Engineer: Which surface does this minibinder cover on its target, a YdhG-like domain-containing protein?

Target: MTTDPRIDAYIAKAAPFAQPILKHLRALVAQALPNAEETIKWSMPHWTSGGKNVVGMAAFKAHCAFVIHGDGRQGDAMGQYGKISTLADLPAEADLIAKLHDARDRLAAGQPKKAKAPPKPEIPMPDDFGRALAGEGAASANFAGFAPSQRRDYLEWITTAKAEATRAKRIAQAVEWIAEGKKRNWKYENC

Starting binder: SMLEKAKEAMRINKKADKIAAKTMKEVQKIDDDKLIEFALKIMFILNRIENILEDLIFELENQ

Folding the sequences together gives this model.
């Protein structure tokens, strides 16, 4: 686990009642999320996984807050555990660890509503298109540099041609556009 | 373009994050339950918006 000395400083400056609470929560997060990175966000200790905030904690004058981030209903909760003035205000440790695991897994999988549809099946490079690209060095280099979806757009356009003559024409056109660094839909980008 | 609009929205959200960070510093000095609840609510909203925008930008860049 990557630690952050700014969290050490935050805990040391917290009110005396909060210091043991924050130390306990930090240790609990380290146990539940051993691969998370410690950081500071919104002037509060935070833990990230895959670049996304998973959990945060804070100390105020009379209580602490422990926040588990996520999309949907958990992301709407205002410090899921309310005001924490003592360790007894926390739920059972096993329940808290389970919640932390769920948040990590939910955030790592992306948002369920906005999760990409299962990636479109890869379209294998057809031999005829592959040979045409290899015969034009600029096109070969440019195609390799395109984003996966941009490469797939060309592959789909070529492989869905029903007539062999149409397919050959699309391959020739694709090689020409690719050599110029153009994506399959470049005309819409310029309009 | 839609991608440029999404990136602009992300820049605006990151500016709001900086304001929220400054606000949380002040809230940490104040023991007012309503202010604490409000600040945490803002933090949740900004985090959700950032995640939505990251996913949107990723989708638009991979079309």
């Amino acid at each position: 686990m990557t630690t952050d000395p700014r969290i050490d400083a935050y805990i040391a400056k917290a009110a005396p009642f909060a210091q043991p609470i924050l130390k306990h929560l930090r240790a609990l997060v380290a146990q539940a999320l051993p691969n998370a990175e410690e950081t500071i966000k919104w002037s509060m200790p935070h833990w990230t996984s895959g670049g996304k905030n998973v959990v945060g904690m804070a100390a105020f004058k009379a209580h602490c807050a422990f926040v588990i981030h996520g999309d949907g209903r958990q992301g709407d909760a205002m410090g899921q555990y309310g005001k924490i003035s003592t360790l007894a205000d926390l739920p059972a440790e096993a329940d808290l660890i389970a919640k932390l695991h769920d948040a990590r897994d939910r955030l790592a999988a992306g948002q369920p509503k906005k999760a990409k549809a299962p990636p479109k099946p890869e379209i294998p490079m057809p031999d005829d298109f592959g040979r045409a690209l290899a015969g034009e060095g600029a096109a070969s280099a440019n195609f390799a540099g395109f984003a996966p979806s941009q490469r797939r757009d060309y592959l789909e356009w070529i492989t869905t041609a029903k007539a062999e003559a149409t397919r050959a024409k699309r391959i020739a056109q694709a090689v020409e556009w690719i050599a110029e660094g153009k994506k399959r839909n470049w005309k819409y980008e310029n309009c | 373009s839609m991608l440029e609009k999404a990136k602009e929205a992300m820049r605006i959200n990151k500016k709001a994050d900086k304001i929220a960070a400054k606000t949380m510093k002040e809230v940490q000095k104040i023991d007012d339950d309503k202010l604490i609840e409000f600040a945490l609510k803002i933090m949740f909203i900004l985090n959700r918006i950032e995640n939505i925008l990251e996913d949107l930008i990723f989708e638009l860049e991979n079309q």

Analyst: Its two helices lie across a hydrophobic patch formed by target Trp42, Met44, Phe60, Val67 and Met78, bordered by Lys41, Lys52 and Lys83. All structures and outcomes here are computed, not measured.

Engineer: Each mutation is made in the binder, on the best version so far, the working design. Does changing aspartate 17 to serine, glutamine 28 to methionine and glutamate 54 to serine make the association less stable?

Analyst: Yes, it is predicted to be far less stable. Binder Asp17 normally forms a salt bridge with target Lys41, and Gln28 hydrogen-bonds to target Tyr10, while Glu54 only grazes target Lys52. Losing the first two links may matter, but the mutant cannot be placed reliably.

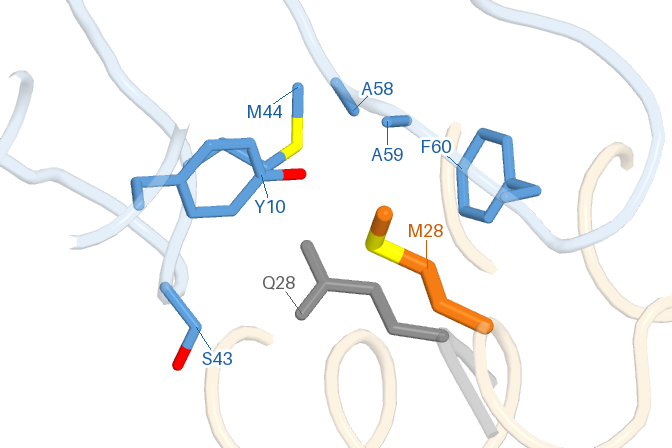
Glutamine 28 to methionine, overlaid on the earlier pose, with the old side chain gray, the new orange, and target residues including Tyr10 and Phe60 blue. Each close-up shows one of several predicted models, with close polar atoms joined by dashes; some don't hold up in repeat predictions, and the text doesn't count them.

Engineer: Is complex formation favoured or disfavoured by lysine 29 to glutamate, aspartate 55 to asparagine and phenylalanine 58 to valine?

Analyst: Strongly favoured in the prediction, so this becomes the working design. Position 55 trades a salt bridge with target Lys52 for hydrogen bonds to that lysine and the target's Gly110 backbone. Position 58 moves from target Lys116 to Pro112 and Lys114, and binder Glu29 brushes target Lys61. The pose shifts, perhaps fitting this loop better, though no mutation earns the credit alone.

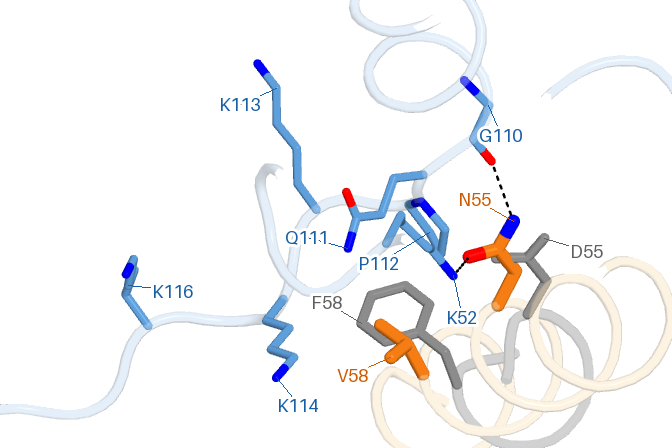
Aspartate 55 to asparagine and phenylalanine 58 to valine, near target Lys52, Gly110 and Pro112.

Engineer: Would glutamine 28 to methionine with glutamate 54 to serine strengthen the grip?

Analyst: No, the modelled grip weakens. Methionine still lies against target Phe60, but lacks the amide that bonds to target Tyr10 and the Ser43 backbone. Serine reduces a salt bridge with target Lys52 to a hydrogen bond. Either loss could contribute.

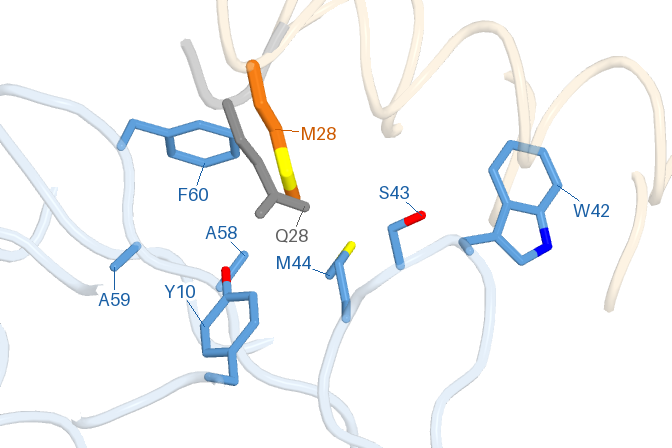
Glutamine 28 to methionine, near target Tyr10, Ser43 and Phe60.

Engineer: Rate aspartate 17 to serine with isoleucine 30 to glutamate.

Analyst: Very harmful, by prediction. Serine still touches target Trp42, but loses the hydrogen bond to it and the salt bridge to target Lys41. Position 30 hardly meets the target either way, so suspicion falls on 17.

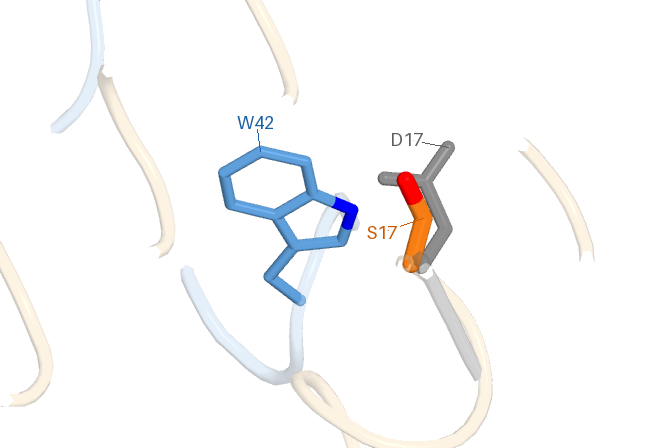
Aspartate 17 to serine, beside target Trp42.

Engineer: How does a mutant with isoleucine 30 to threonine, asparagine 55 to aspartate and valine 58 to alanine compare in affinity?

Analyst: Its predicted affinity closely matches the working design, which stays. Binder Thr30 gains a backbone hydrogen bond with target Lys61 and Asp55 regains the bridge to target Lys52, while the small alanine scarcely reaches target Pro112. Gains and losses may cancel.

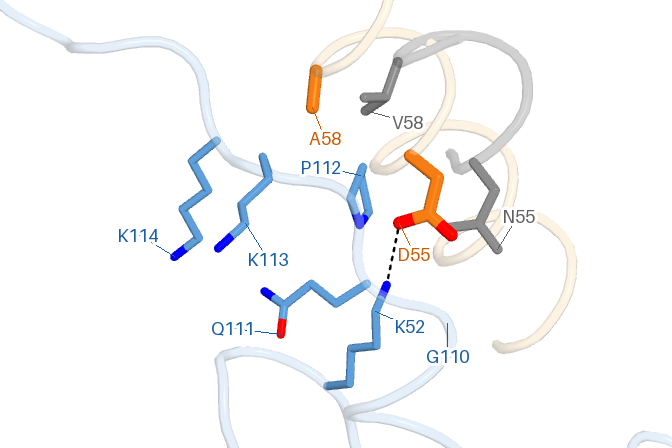
Asparagine 55 to aspartate and valine 58 to alanine, near target Lys52 and Pro112.

Engineer: With lysine 14 to threonine and isoleucine 36 to lysine, does it bind more tightly?

Analyst: No, far less tightly in the model. Threonine removes a positive charge near target Lys41, but the new lysine puts one against hydrophobic target Phe60, which is plausibly costly. The pose shifts, and binder Asp17 loses its salt bridge.

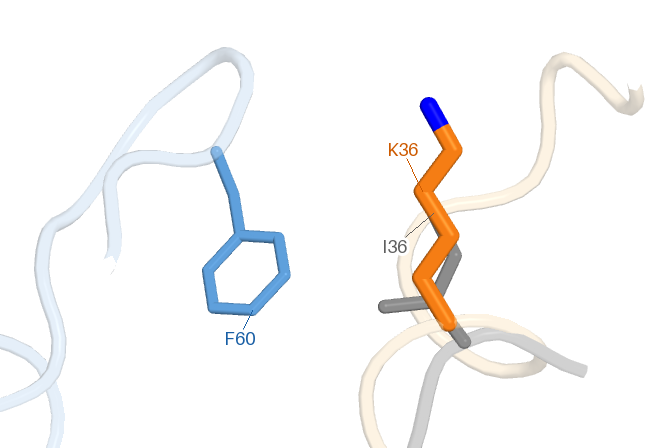
Isoleucine 36 to lysine, beside target Phe60.

Engineer: Do leucine 40 to phenylalanine, methionine 43 to isoleucine and asparagine 51 to glutamate destabilize the association?

Analyst: Yes, computed stability falls sharply. Binder Met43 spans target Trp42, Met44 and Val67, whereas the shorter, branched isoleucine reaches only Trp42. Phenylalanine adds contacts and position 51 stays peripheral, but the binder shifts and its Asp17 loses its partners. The reshaped core may fit poorly.

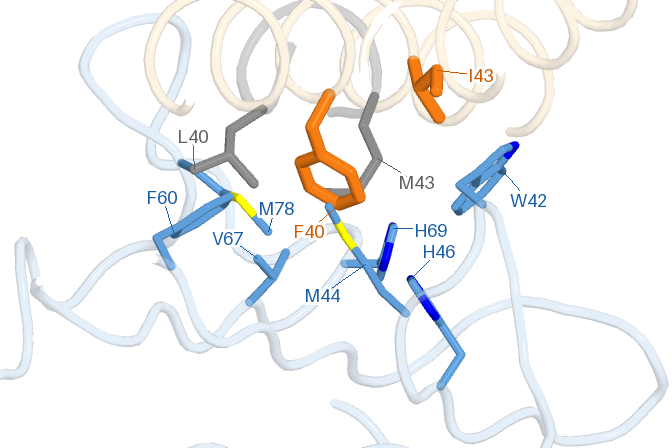
Leucine 40 to phenylalanine and methionine 43 to isoleucine, near target Trp42, Met44 and Val67.

Engineer: Do glutamine 28 to tryptophan, aspartate 33 to tryptophan and asparagine 51 to glutamate favour or disfavour the complex?

Analyst: They are predicted to disfavour it. Both tryptophans meet target Phe60, and glutamate pairs with target Arg106. However, the hydrogen bond to target Tyr10 and salt bridges to target Lys83 and Lys41 disappear. Added bulk apparently cannot replace them.

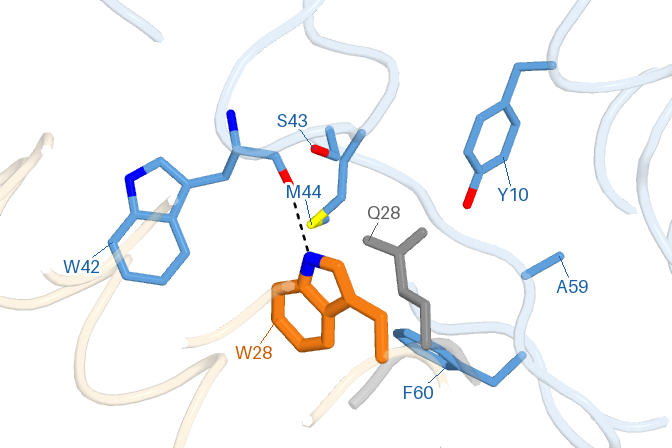
Glutamine 28 to tryptophan, near target Tyr10, Trp42 and Phe60.

Engineer: Would methionine 24 to arginine with aspartate 31 to isoleucine give a firmer hold?

Analyst: No, a much weaker one is expected. Binder Met24 nestles among target Trp42, Met44 and Phe60, and Asp31 rests on target Lys61. Burying arginine's charge is a plausible problem, though there is no dependable pose to inspect.

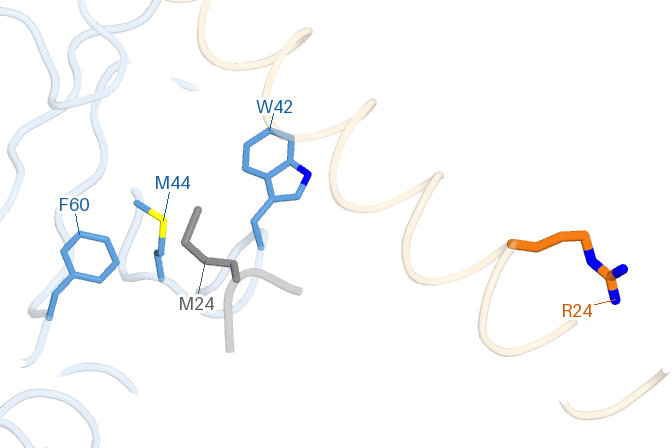
Methionine 24 to arginine, overlaid on the earlier pose near target Trp42, Met44 and Phe60.

Engineer: How do you rate alanine 21 to glycine with glutamine 28 to methionine?

Analyst: Most likely harmful, the prediction says. Glycine largely gives up alanine's contacts with target Trp42 and Ser43, and may loosen the helix. Methionine touches target Tyr10 without the hydrogen bond.

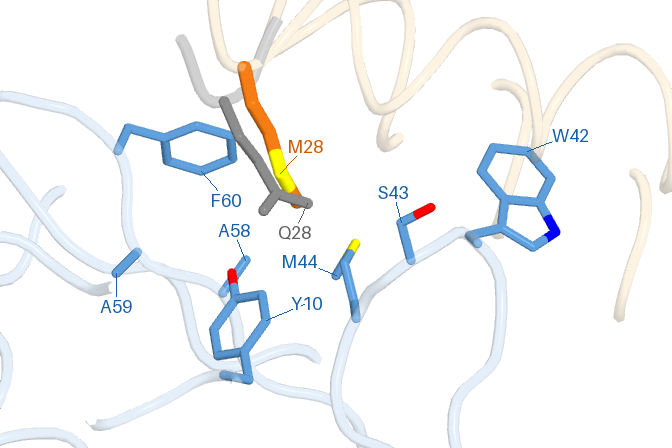
Glutamine 28 to methionine, near target Tyr10, Met44 and Phe60.

Engineer: Where do methionine 43 to leucine and asparagine 62 to glutamate leave affinity?

Analyst: Far short of the working design, as modelled. Leucine keeps target Trp42 but misses Met44 and Val67, suggesting again that reach matters. Glutamate also drops asparagine's hydrogen bonds to the target backbone at Lys113 and Ala115.

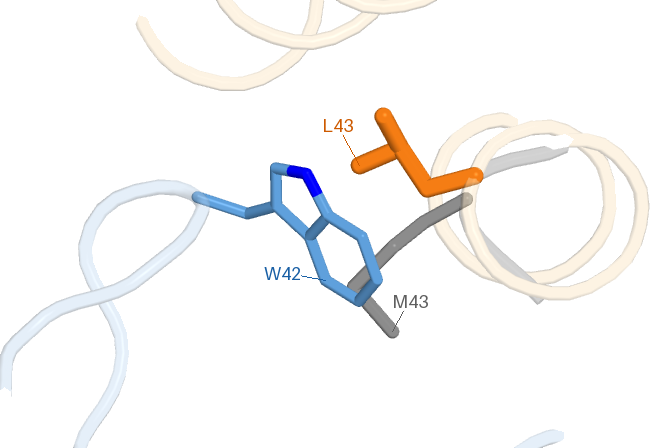
Methionine 43 to leucine, beside target Trp42.

Engineer: Is binding tighter with alanine 21 to glutamine, glutamine 28 to methionine and isoleucine 36 to serine?

Analyst: No, it is predicted to be much looser. Position 21 loses its backbone hydrogen bond with target Ser43, and methionine merely skims glutamine's former site. Serine still meets target Phe60, but offers less hydrophobic surface.

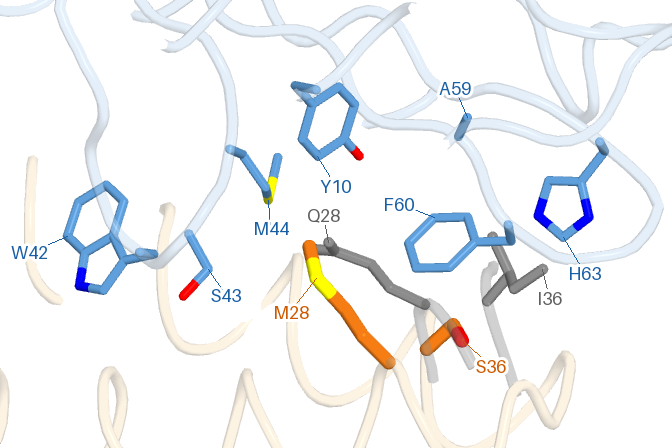
Glutamine 28 to methionine and isoleucine 36 to serine, near target Tyr10 and Phe60.

Engineer: Is the association less stable with aspartate 17 to alanine and asparagine 51 to aspartate?

Analyst: Yes, far less, as computed. The new aspartate pairs with target Lys52, but target Lys41 loses its bridges to both binder Asp17 and Glu50. A charge pair elsewhere seems to be no substitute.

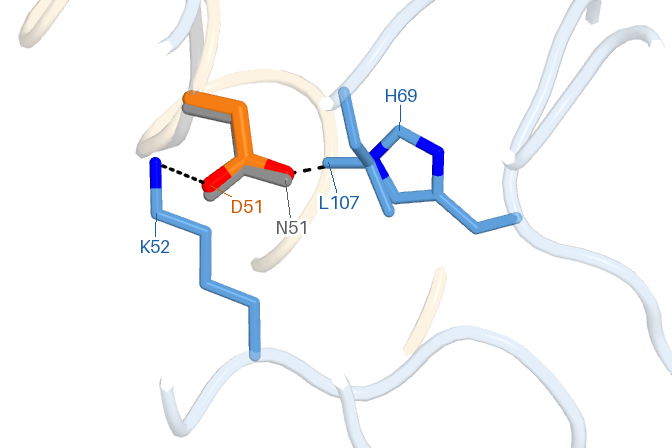
Asparagine 51 to aspartate, near target Lys52, His69 and Leu107.

Engineer: Is the complex favoured by methionine 24 to serine with lysine 41 to phenylalanine?

Analyst: It is heavily disfavoured in the prediction, with no trustworthy pose. The binder's own Lys41 has little target contact, so the likelier cause is small, polar serine leaving methionine's hydrophobic site unfilled.

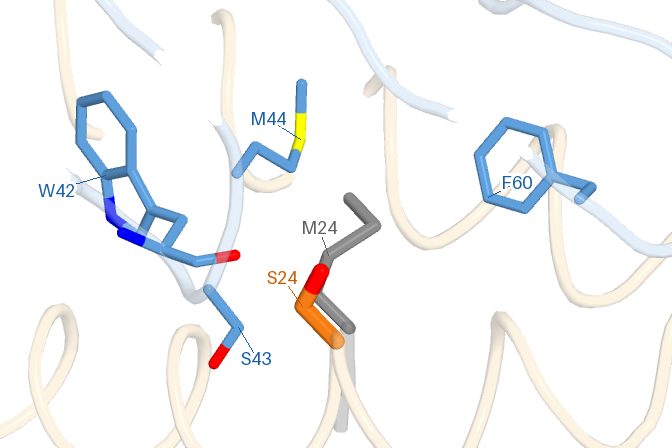
Methionine 24 to serine, overlaid on the earlier pose near target Trp42, Met44 and Phe60.

Engineer: Would alanine 21 to phenylalanine and methionine 43 to tryptophan improve the grip?

Analyst: No, the expected grip is far weaker. Both original residues sit against target Trp42, so two large aromatics may crowd it. The mutant's placement is too uncertain to confirm that.

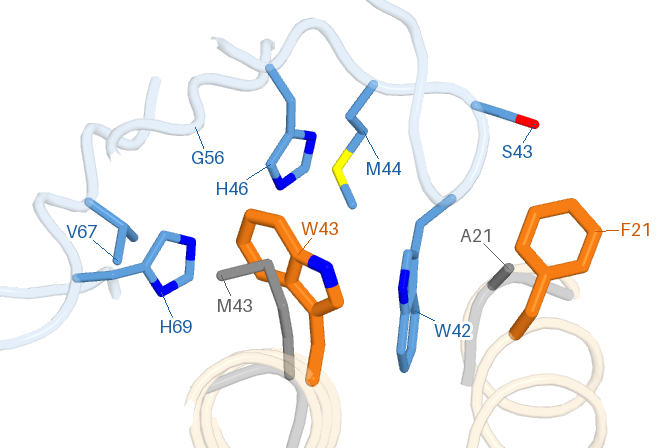
Methionine 43 to tryptophan and alanine 21 to phenylalanine, near target Trp42, Met44 and Val67.

Engineer: Rate aspartate 17 to glutamine with valine 58 to phenylalanine.

Analyst: Very harmful to predicted binding. Neutral glutamine keeps the hydrogen bond to target Trp42 but loses the Lys41 bridge, which suggests the charge matters. Phenylalanine retains target Pro112 but loses Lys114.

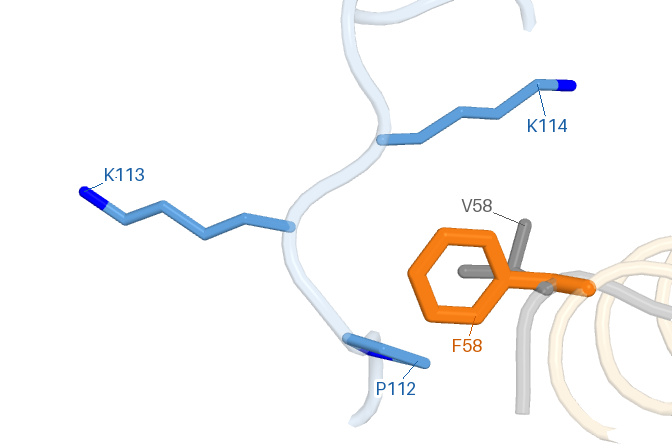
Valine 58 to phenylalanine, near target Pro112, Lys113 and Lys114.

Engineer: How does phenylalanine 44 to aspartate with glutamate 54 to serine compare with the working design?

Analyst: It outperforms it in predicted affinity and takes its place. The contacts do not explain why: position 44 gives up target His69 and Gln74, and position 54 loses its bridge to target Lys52.

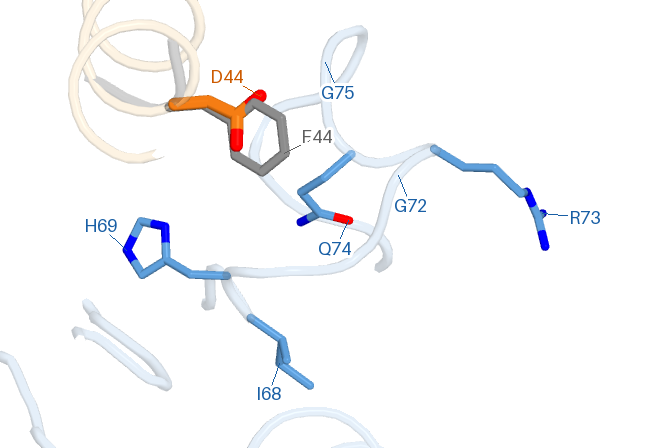
Phenylalanine 44 to aspartate, near target His69 and Gln74.

Engineer: Does adding isoleucine 36 to phenylalanine and asparagine 51 to aspartate tighten binding?

Analyst: No, modelled binding is far looser. Position 36 keeps target Phe60 but swaps Met78 for Ala65, while position 51 stays on target Lys52. Binder Met24, Gln28 and Met43 each lose packing, perhaps displaced by the ring.

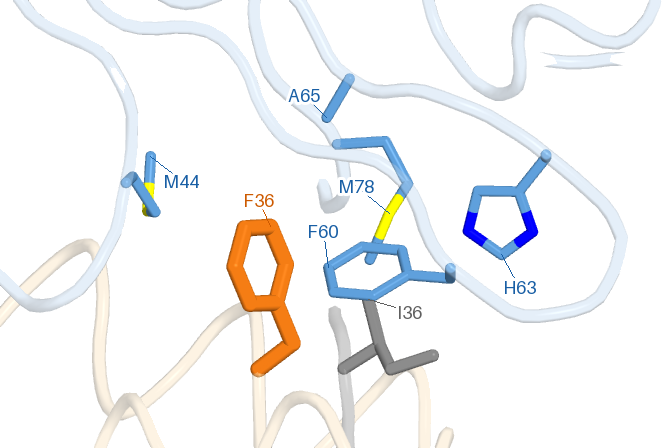
Isoleucine 36 to phenylalanine, near target Phe60, Ala65 and Met78.

Engineer: Which design is best overall?

Analyst: The one carrying lysine 29 to glutamate, phenylalanine 44 to aspartate, glutamate 54 to serine, aspartate 55 to asparagine and phenylalanine 58 to valine. It is predicted to bind far better than the start, with a confidently modelled interface.

Final binder: SMLEKAKEAMRINKKADKIAAKTMKEVQEIDDDKLIEFALKIMDILNRIENILSNLIVELENQ

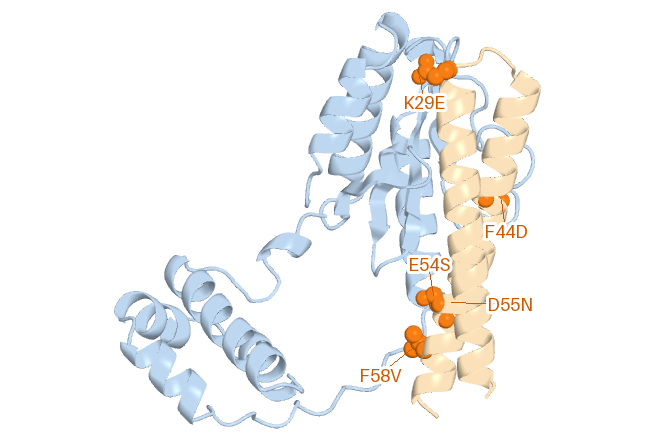
The final complex, with the target pale blue, the binder pale orange and the changed side chains as orange spheres.

Engineer: What does this target want from a binder?

Analyst: The mutations come in groups, so single-position preferences are inferences. The predictions favour flexible methionines at binder positions 24 and 43, aliphatic Ile36 and Leu40, and a small Ala21, covering the patch around target Trp42, Met44 and Phe60. At the rim, they favour a negative Asp17 facing target Lys41 and the Gln28 amide facing target Tyr10. Binder Asn55 and Val58 suit the loop around target Pro112, although aspartate and alanine there fare similarly alongside a threonine at 30.

They disfavour charged, small polar or bulky aromatic replacements in that hydrophobic core, a shorter reach at 43, and losing the polar links at 17 and 28. Every mutant with an acid at 51 also fares worse, even when it gains a salt bridge.